# Tuning a nanobody against a Clostridium SMI1/KNR4 protein

The target is an SMI1/KNR4 family protein from Clostridium, possibly a single domain of it.

Target sequence: MKNTIQEKLDKIEKILESDISLLALFSLEKKEENDDIINEVSKINKELAIIYQYSDIRFGEIEFWTEEDLFNEKQFNKLFYGVPQPEDWICIGEVQPYPLLFNKKTGIVNCVISEPGLECEIKEYVKLEQFIDEFVLGKRYFELGIDDEWYEFMEKNEII

Starting nanobody, numbered sequentially rather than by an antibody scheme: QVQLQESGGGSVQAGGSLTLSCAASGYTFSIYVMGWFRQAPGKENEGVAAIIVSSGSTTYADSVKGRFTISRDNAKDTVYLRMNSLKPEDTAIYYCASSKSALFGPAKSTYWGQGTQVTVSS

Here is the predicted structure of the unmutated complex.
């Protein structure tokens, strides 16, 4: 049975509410109502609303940033990125410790897979909705090169 | 939790040198990157230099490259910013920062020092 992204997130949120010890593995906290932020990010791309409805969203080593983090990035973070045409990208989170970048023109997610200050190596993925569904909350999680218990949690709880 | 303490700020004439230090304490094993930011009056905070804890790799803002050197003493959990050929434009409050991620700025992952004043007179 295939769940929608929202069905997966709702399931995960309910499980965390019933067992707070799971904060060691993931966190997911819905924002108090804030239509302004969702409207603002939807002008960039409507798929961003998926992550911006939450004030805290972390699955294993994957974390997505809130409005404050996304729009208030310091100039220094730009110093670390050697990406071409940096004005086309926003940082939407990380696969710890490497930044996840969202291309404002194409909607495609990339990850900087090199250390800051070294030759920039970027891995291109897919559009954000598909990235969340197939990689973050799906069977392609292992393609991120992560060795944590998040995939097993998702299988056990029929998220995937 | 990480605590950062800066030292070494002060006043110097143009062309002079200063070395800043930043001692980290607490859960320092979680630190991925340490660096220096600065903020001049009326200006935005800007990155100056950073060093990756595990590899020792360094990076610098263009405005300081060739004049500033960041280094780290692993035994003391301390980073240094050696500033040579100082210019009046380098006058700012300098902040040490550490992060458990490749990014500075996200409040969840980054710790900041209190800042130390550097004043360079003409």
């Amino acid at each position: 049975m295939k769940n929608t992204i929202q069905e997966k997130l709702d399931k995960i949120e309910k499980i965390l509410e019933s067992d707070i010890s799971l904060l060691a593995l993931f966190s997911l906290e819905k924002k108090e109502e804030n239509d302004d932020i969702i409207n603002e990010v939807s002008k960039i791309n409507k798929e961003l609303a998926i992550i911006y409805q939450y004030s805290d969203i972390r699955f294993g080593e994957i974390e997505f940033w809130t409005e404050e983090d996304l729009f208030n990035e310091k100039q220094f973070n730009k110093l670390f990125y050697g990406v071409p045409q940096p004005e086309d990208w926003i940082c939407i989170g990380e696969v710890q410790p490497y930044p996840l970048l969202f291309n404002k023109k194409t909607g495609i997610v990339n990850c900087v897979i090199s250390e800051p200050g070294l030759e920039c190596e970027i891995k291109e993925y897919v559009k954000l909705e598909q990235f969340i569904d197939e990689f973050v909350l799906g069977k392609r999680y292992f393609e991120l090169g992560i060795d944590d218990e998040w995939y097993e949690f998702m299988e056990k709880n029929e998220i995937i | 939790q990480v605590q950062l303490q800066e030292s070494g700020g002060g006043s110097v004439q143009a062309g002079g040198s200063l070395t800043l230090s930043c001692a980290a304490s607490g859960y320092t094993f979680s630190i991925y990157v340490m660096g220096w930011f600065r903020q001049a009056p009326g200006k935005e905070n800007e990155g100056v230099a950073a060093i990756i804890v595990s590899s020792g790799s360094t990076t610098y803002a263009d405005s300081v490259k060739g004049r500033f050197t960041i280094s780290r003493d692993n035994a003391k959990d301390t980073v240094y910013l050696r500033m040579n050929s100082l210019k009046p434009e380098d006058t700012a409050i300098y902040y040490c920062a550490s992060s458990k991620s490749a990014l500075f700025g996200p409040a969840k992952s980054t710790y900041w020092g209190q800042g130390t004043q550097v004043t360079v007179s003409s």

Every structure and outcome here is a computed prediction, and none has been confirmed by experiment.

## CDR3 and its surroundings

The first design makes the swap F104R in the starting nanobody, which serves as the parent, or best design so far. Binder F104 rests against target F76 and F80, and its backbone hydrogen-bonds to target N77. With arginine here, the predicted verdict is weaker binding. No reliable pose emerges, probably because a charged side chain suits this aromatic patch poorly.

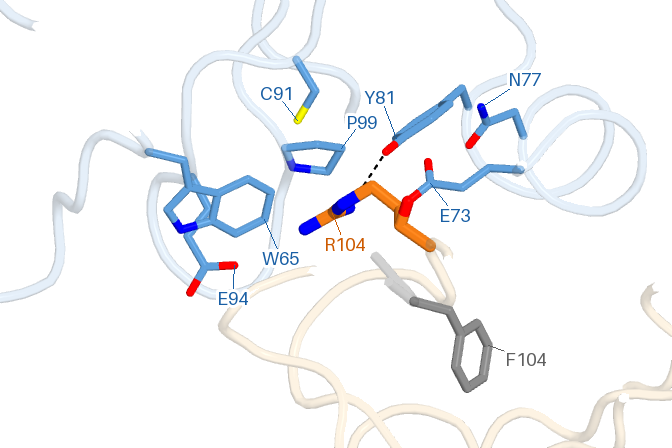
F104R near target W65, N77 and Y81, with the old side chain gray, the new one orange and target residues blue. In every panel, a dashed line is a polar contact in that particular model; the text follows the consensus of the predictions, so the two can differ.

Next, A107N replaces an alanine that only grazes target D69. In summary, the predicted change is neutral. The asparagine reaches target W65, but binder P106 loses W65 and binder L103 loses target N77, so gain and loss may cancel. The parent stays.

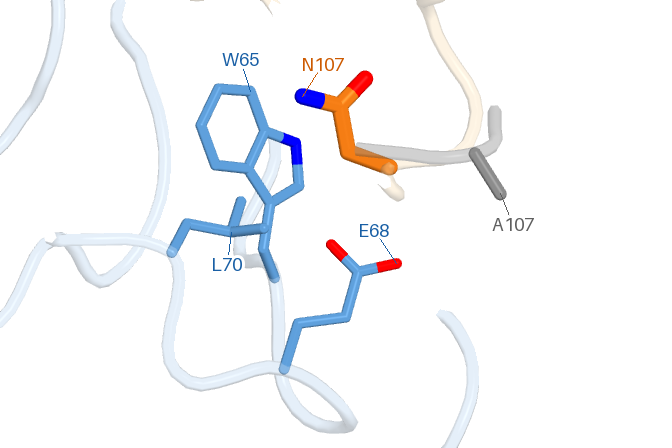
A107N with target W65, E68 and L70.

K100R and L103V come together. Binder K100 hydrogen-bonds through its backbone to target Q96, while L103 sits among target W65, N77, Y81, C91 and P99. With both swaps, the binder likely ranks above the parent, and both carry forward. R100 keeps the backbone bond and adds salt bridges to target E63 and E94, and V103 retains the pocket contacts except N77. Arginine's broad, charged tip plausibly suits these acids, though neither swap is tested alone.

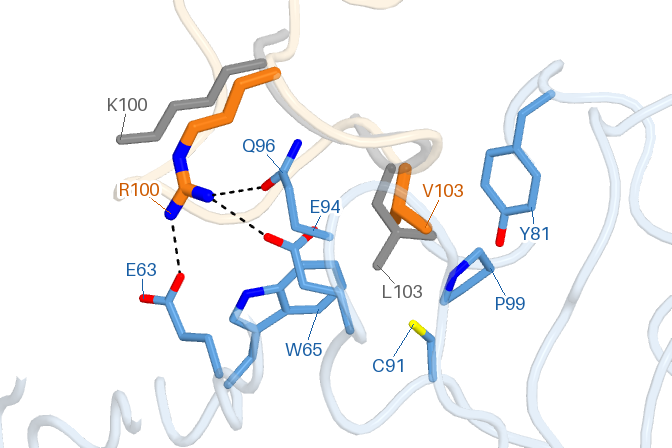
K100R and L103V with target E63, W65, E94 and P99.

The next design pairs V103D with A107L. Binder V103 occupies the pocket of target W65, Y81, C91 and P99, and the backbone of A107 now bonds to target E67. Predicted affinity falls far below the parent's, and the binder finds no dependable placement. Burying a charge in a largely nonpolar pocket is a likely cost, but the leucine may contribute.

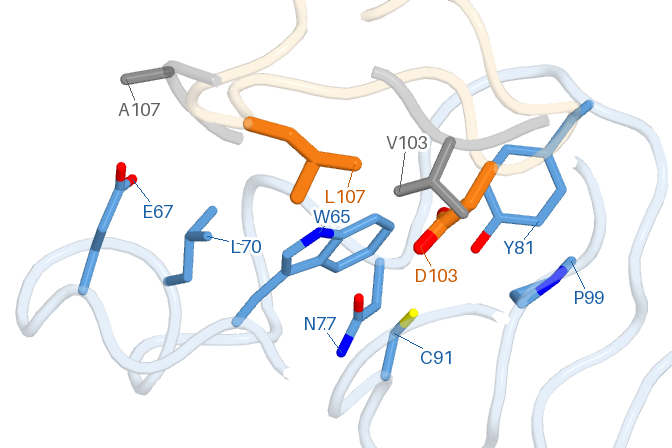
V103D and A107L laid onto the parent's pose, with target W65, E67, C91 and P99.

Y32W and G105L alter a CDR1 tyrosine lying against target P97 and a CDR3 glycine that brushes target L70 and F76. The modelled interaction loses strength against the parent, and its pose is uncertain. Both swaps add bulk, so either could crowd the interface, and the loop may also need glycine's flexibility.

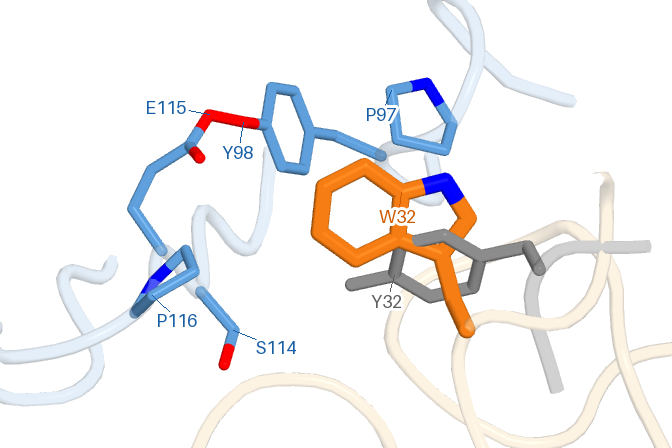
Y32W with target P97, Y98 and P116.

## Around target P97 and the acidic patches

A102Y enlarges a residue whose backbone hydrogen-bonds to the backbone of target P97. If tyrosine is introduced, binding is predicted to improve, making this design the new parent. The pose shifts, and binder R100 loses its bridge to target E63. Y102 keeps the P97 bond, nestles against target P97, Y98, E115 and P116, and hydrogen-bonds to E115 and, through its backbone, to target Y81. The ring seems to cover surface that alanine leaves unused.

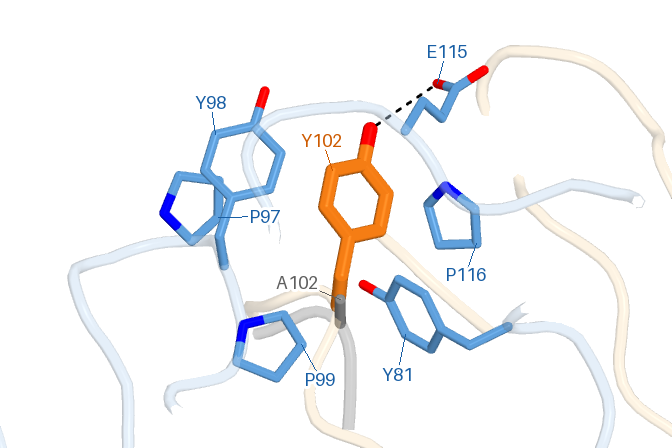
A102Y with target Y81, P97, Y98, E115 and P116.

Y102V then replaces the ring that spans target P97, Y98, E115 and P116. The predicted result is a large setback, with no trustworthy pose. Lost ring contacts may be only part of the reason, since the smaller alanine does yield a pose. Valine's branching next to the backbone could also disturb the bond to P97.

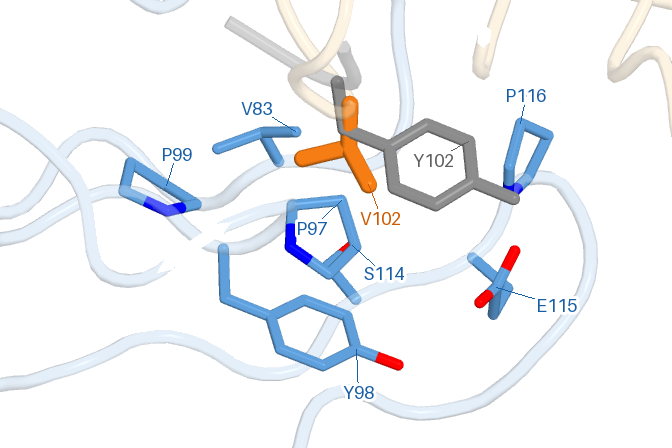
Y102V with target P97, Y98, E115 and P116.

K108R changes a lysine that forms salt bridges with target D56 and E63 and leans on target W65. This binder likely ranks alongside the parent, which is retained. Arginine keeps those bridges and the W65 contact. Elsewhere, binder R100 gains bridges to target E63 and E94, while binder F104 loses target F80. Either positive side chain appears to serve.

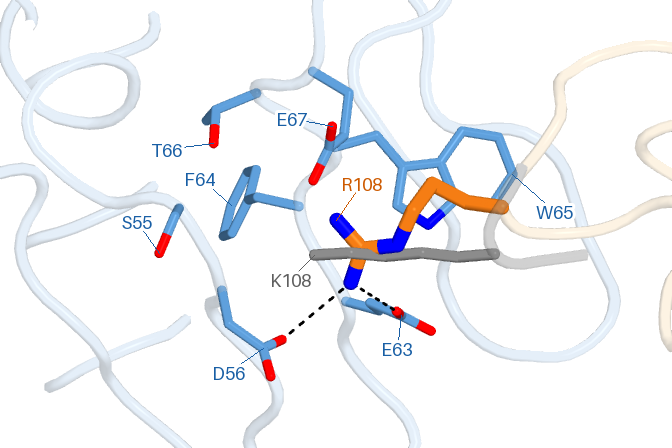
K108R with target D56, E63 and W65.

In CDR2, S54V replaces a serine hydrogen-bonded to target E115. Predicted affinity holds at about the parent's level, and the swap is not kept. Valine makes no lasting contact with the target, and nearby contacts of binder K108 and S109 rearrange. The serine's bond therefore seems dispensable.

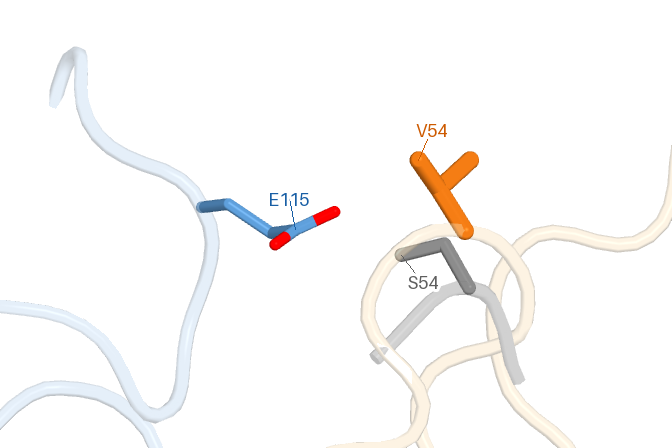
S54V with target E115.

Y102R and V103I change both the ring beside target P97 and P116 and the valine against target W65, C91 and P99. The interaction is predicted to lose much of its strength, and no convincing pose remains. Losing the tyrosine is the likelier cause, given Y102V and the pocket's earlier acceptance of leucine, but isoleucine's share is unknown.

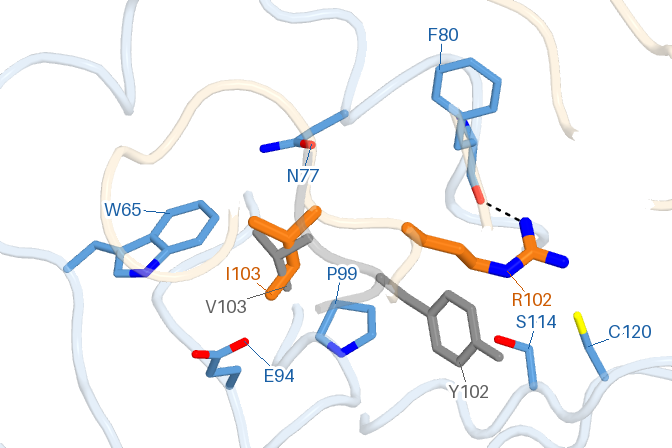
Y102R and V103I with target W65, F80, E94 and P99.

Y32A and S101D alter residues that both touch target P97, with binder S101 also hydrogen-bonding to target E94. If both are introduced, the prediction is severe impairment. The complex cannot be modelled reliably. Aspartate would probably repel E94, and alanine would cover less of P97, but their effects cannot be separated.

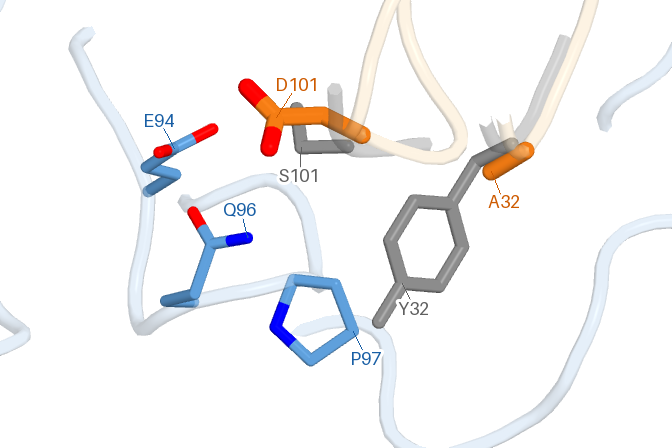
Y32A and S101D laid onto the parent's pose, with target E94, Q96 and P97.

Y102D and V103T return to the ring at target P97 and the valine in the target's W65 pocket. In summary, they are a major predicted setback, again without a credible pose. Aspartate removes the ring and could repel target E115, while threonine brings a hydroxyl into nonpolar surroundings. Either may be costly.

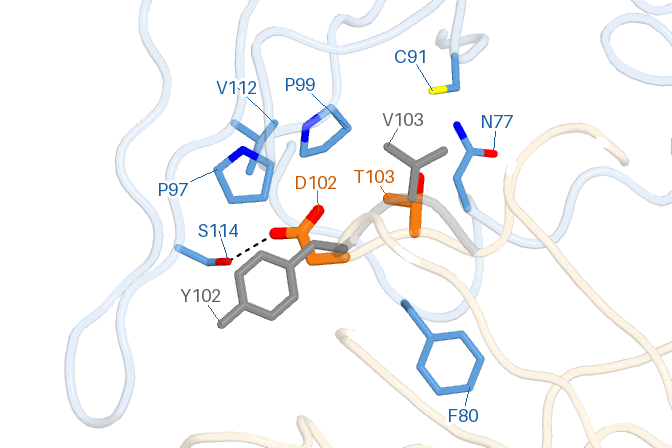
Y102D and V103T with target F80, C91, P97 and P99.

## CDR2 and the flank of CDR3

S55N lengthens a binder serine that scarcely reaches target E115. With this swap, the binder likely ranks above the parent and takes its place. N55 hydrogen-bonds to E115 and to the backbone of target P116, suggesting that the amide spans a gap too wide for serine. Meanwhile, binder R100 takes over the bridge to target E63 from binder K108.

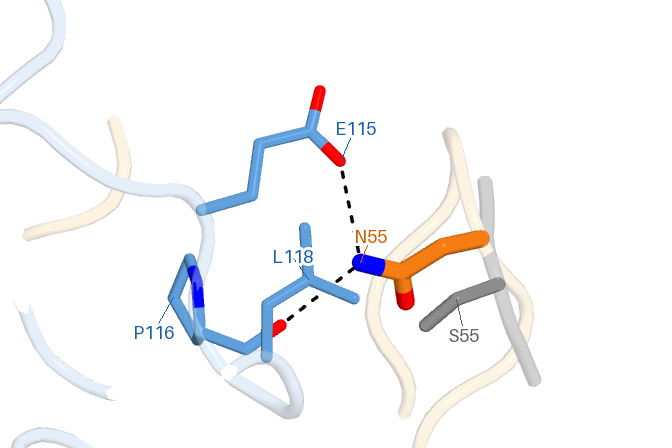
Binder S55N with target E115, P116 and L118.

I52T and P106D replace an isoleucine touching target F80 and P116 and a proline resting on target D69. Predicted affinity is diminished relative to the parent. T52 keeps only P116, and D106 meets target W65 but lies near the like charges of target E63, D69 and E94. Binder F104 also loses target F76. Both repulsion and poorer nonpolar packing could contribute.

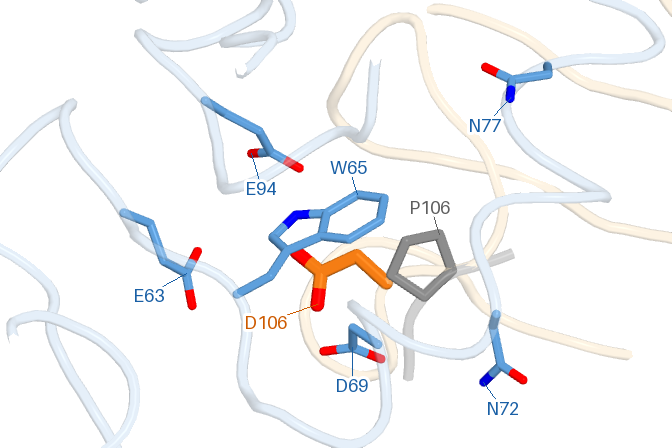
P106D with target E63, W65, D69 and E94.

P106D is next made alone, again removing the proline beside target D69. The modelled interaction is weaker than the parent's, so this swap is unfavorable even without I52T. Here D106 forms a salt bridge with target K74, so repulsion is an incomplete explanation. In both aspartate designs, binder T59 loses its bond to target L79 and binder V103 loses target C91, hinting that proline holds the loop in a useful shape.

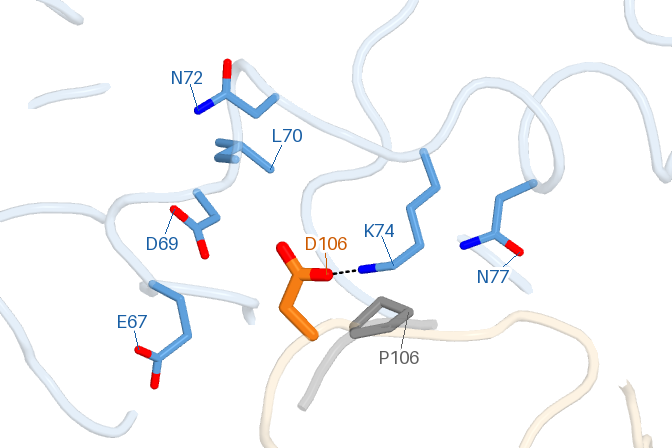
P106D with target D69, N72 and K74.

Y32T and P106Y change the tyrosine against target P97 and the proline against target D69. If both are introduced, binding is expected to weaken. T32 still touches P97, and Y106 reaches target W65 and L70. However, binder V33 loses target F80, and binder F37 and A50 lose target F76. This fits a shaping role for proline, although Y32T may share the cost.

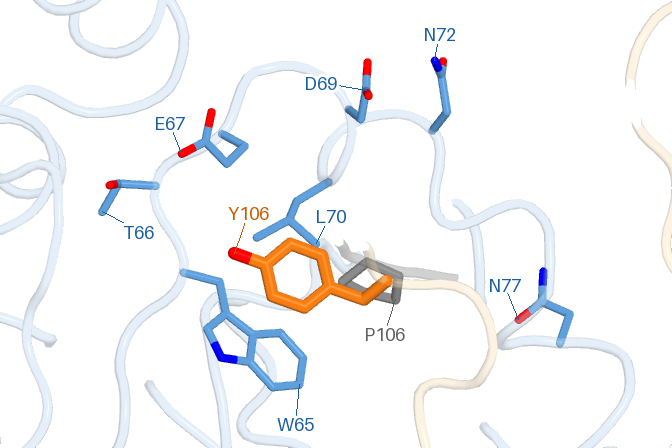
P106Y with target W65, D69 and L70.

## The interface as a whole

The best design carries K100R, L103V, A102Y and S55N. It is predicted to bind far better than the starting nanobody, with moderate confidence in the modelled interface.

Final sequence: QVQLQESGGGSVQAGGSLTLSCAASGYTFSIYVMGWFRQAPGKENEGVAAIIVSNGSTTYADSVKGRFTISRDNAKDTVYLRMNSLKPEDTAIYYCASSRSYVFGPAKSTYWGQGTQVTVSS

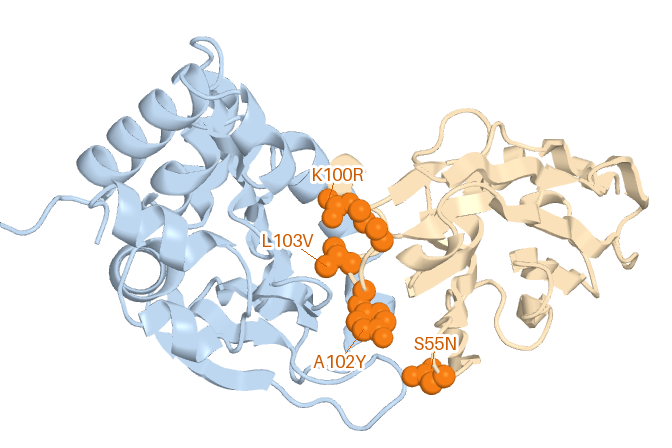
The final complex, with the target pale blue, the binder pale orange and side chains that differ from the start as orange spheres.

The predictions favor a nonpolar core centered on CDR3. Binder position 102 prefers tyrosine, covering target P97, Y98 and P116 and bonding to E115. Position 103 takes valine or leucine against target W65, C91 and P99. Phenylalanine at 104 meets target F76 and F80, a patch also covered by binder V33, F37, A50 and I52.

Around that core, the predictions favor positive side chains at binder 100 and 108, facing target E63 and D56. They also favor asparagine at binder 55, near target E115 and P116, and proline at binder 106. Binder 54 tolerates valine, and 107 tolerates asparagine.

Avoid arginine at binder 104, valine at 102 and aspartate at 106, each predicted to weaken binding on its own. Acids at binder 101 to 103 and replacements of Y32, I52 or G105 also warrant caution, though that evidence comes only from paired swaps.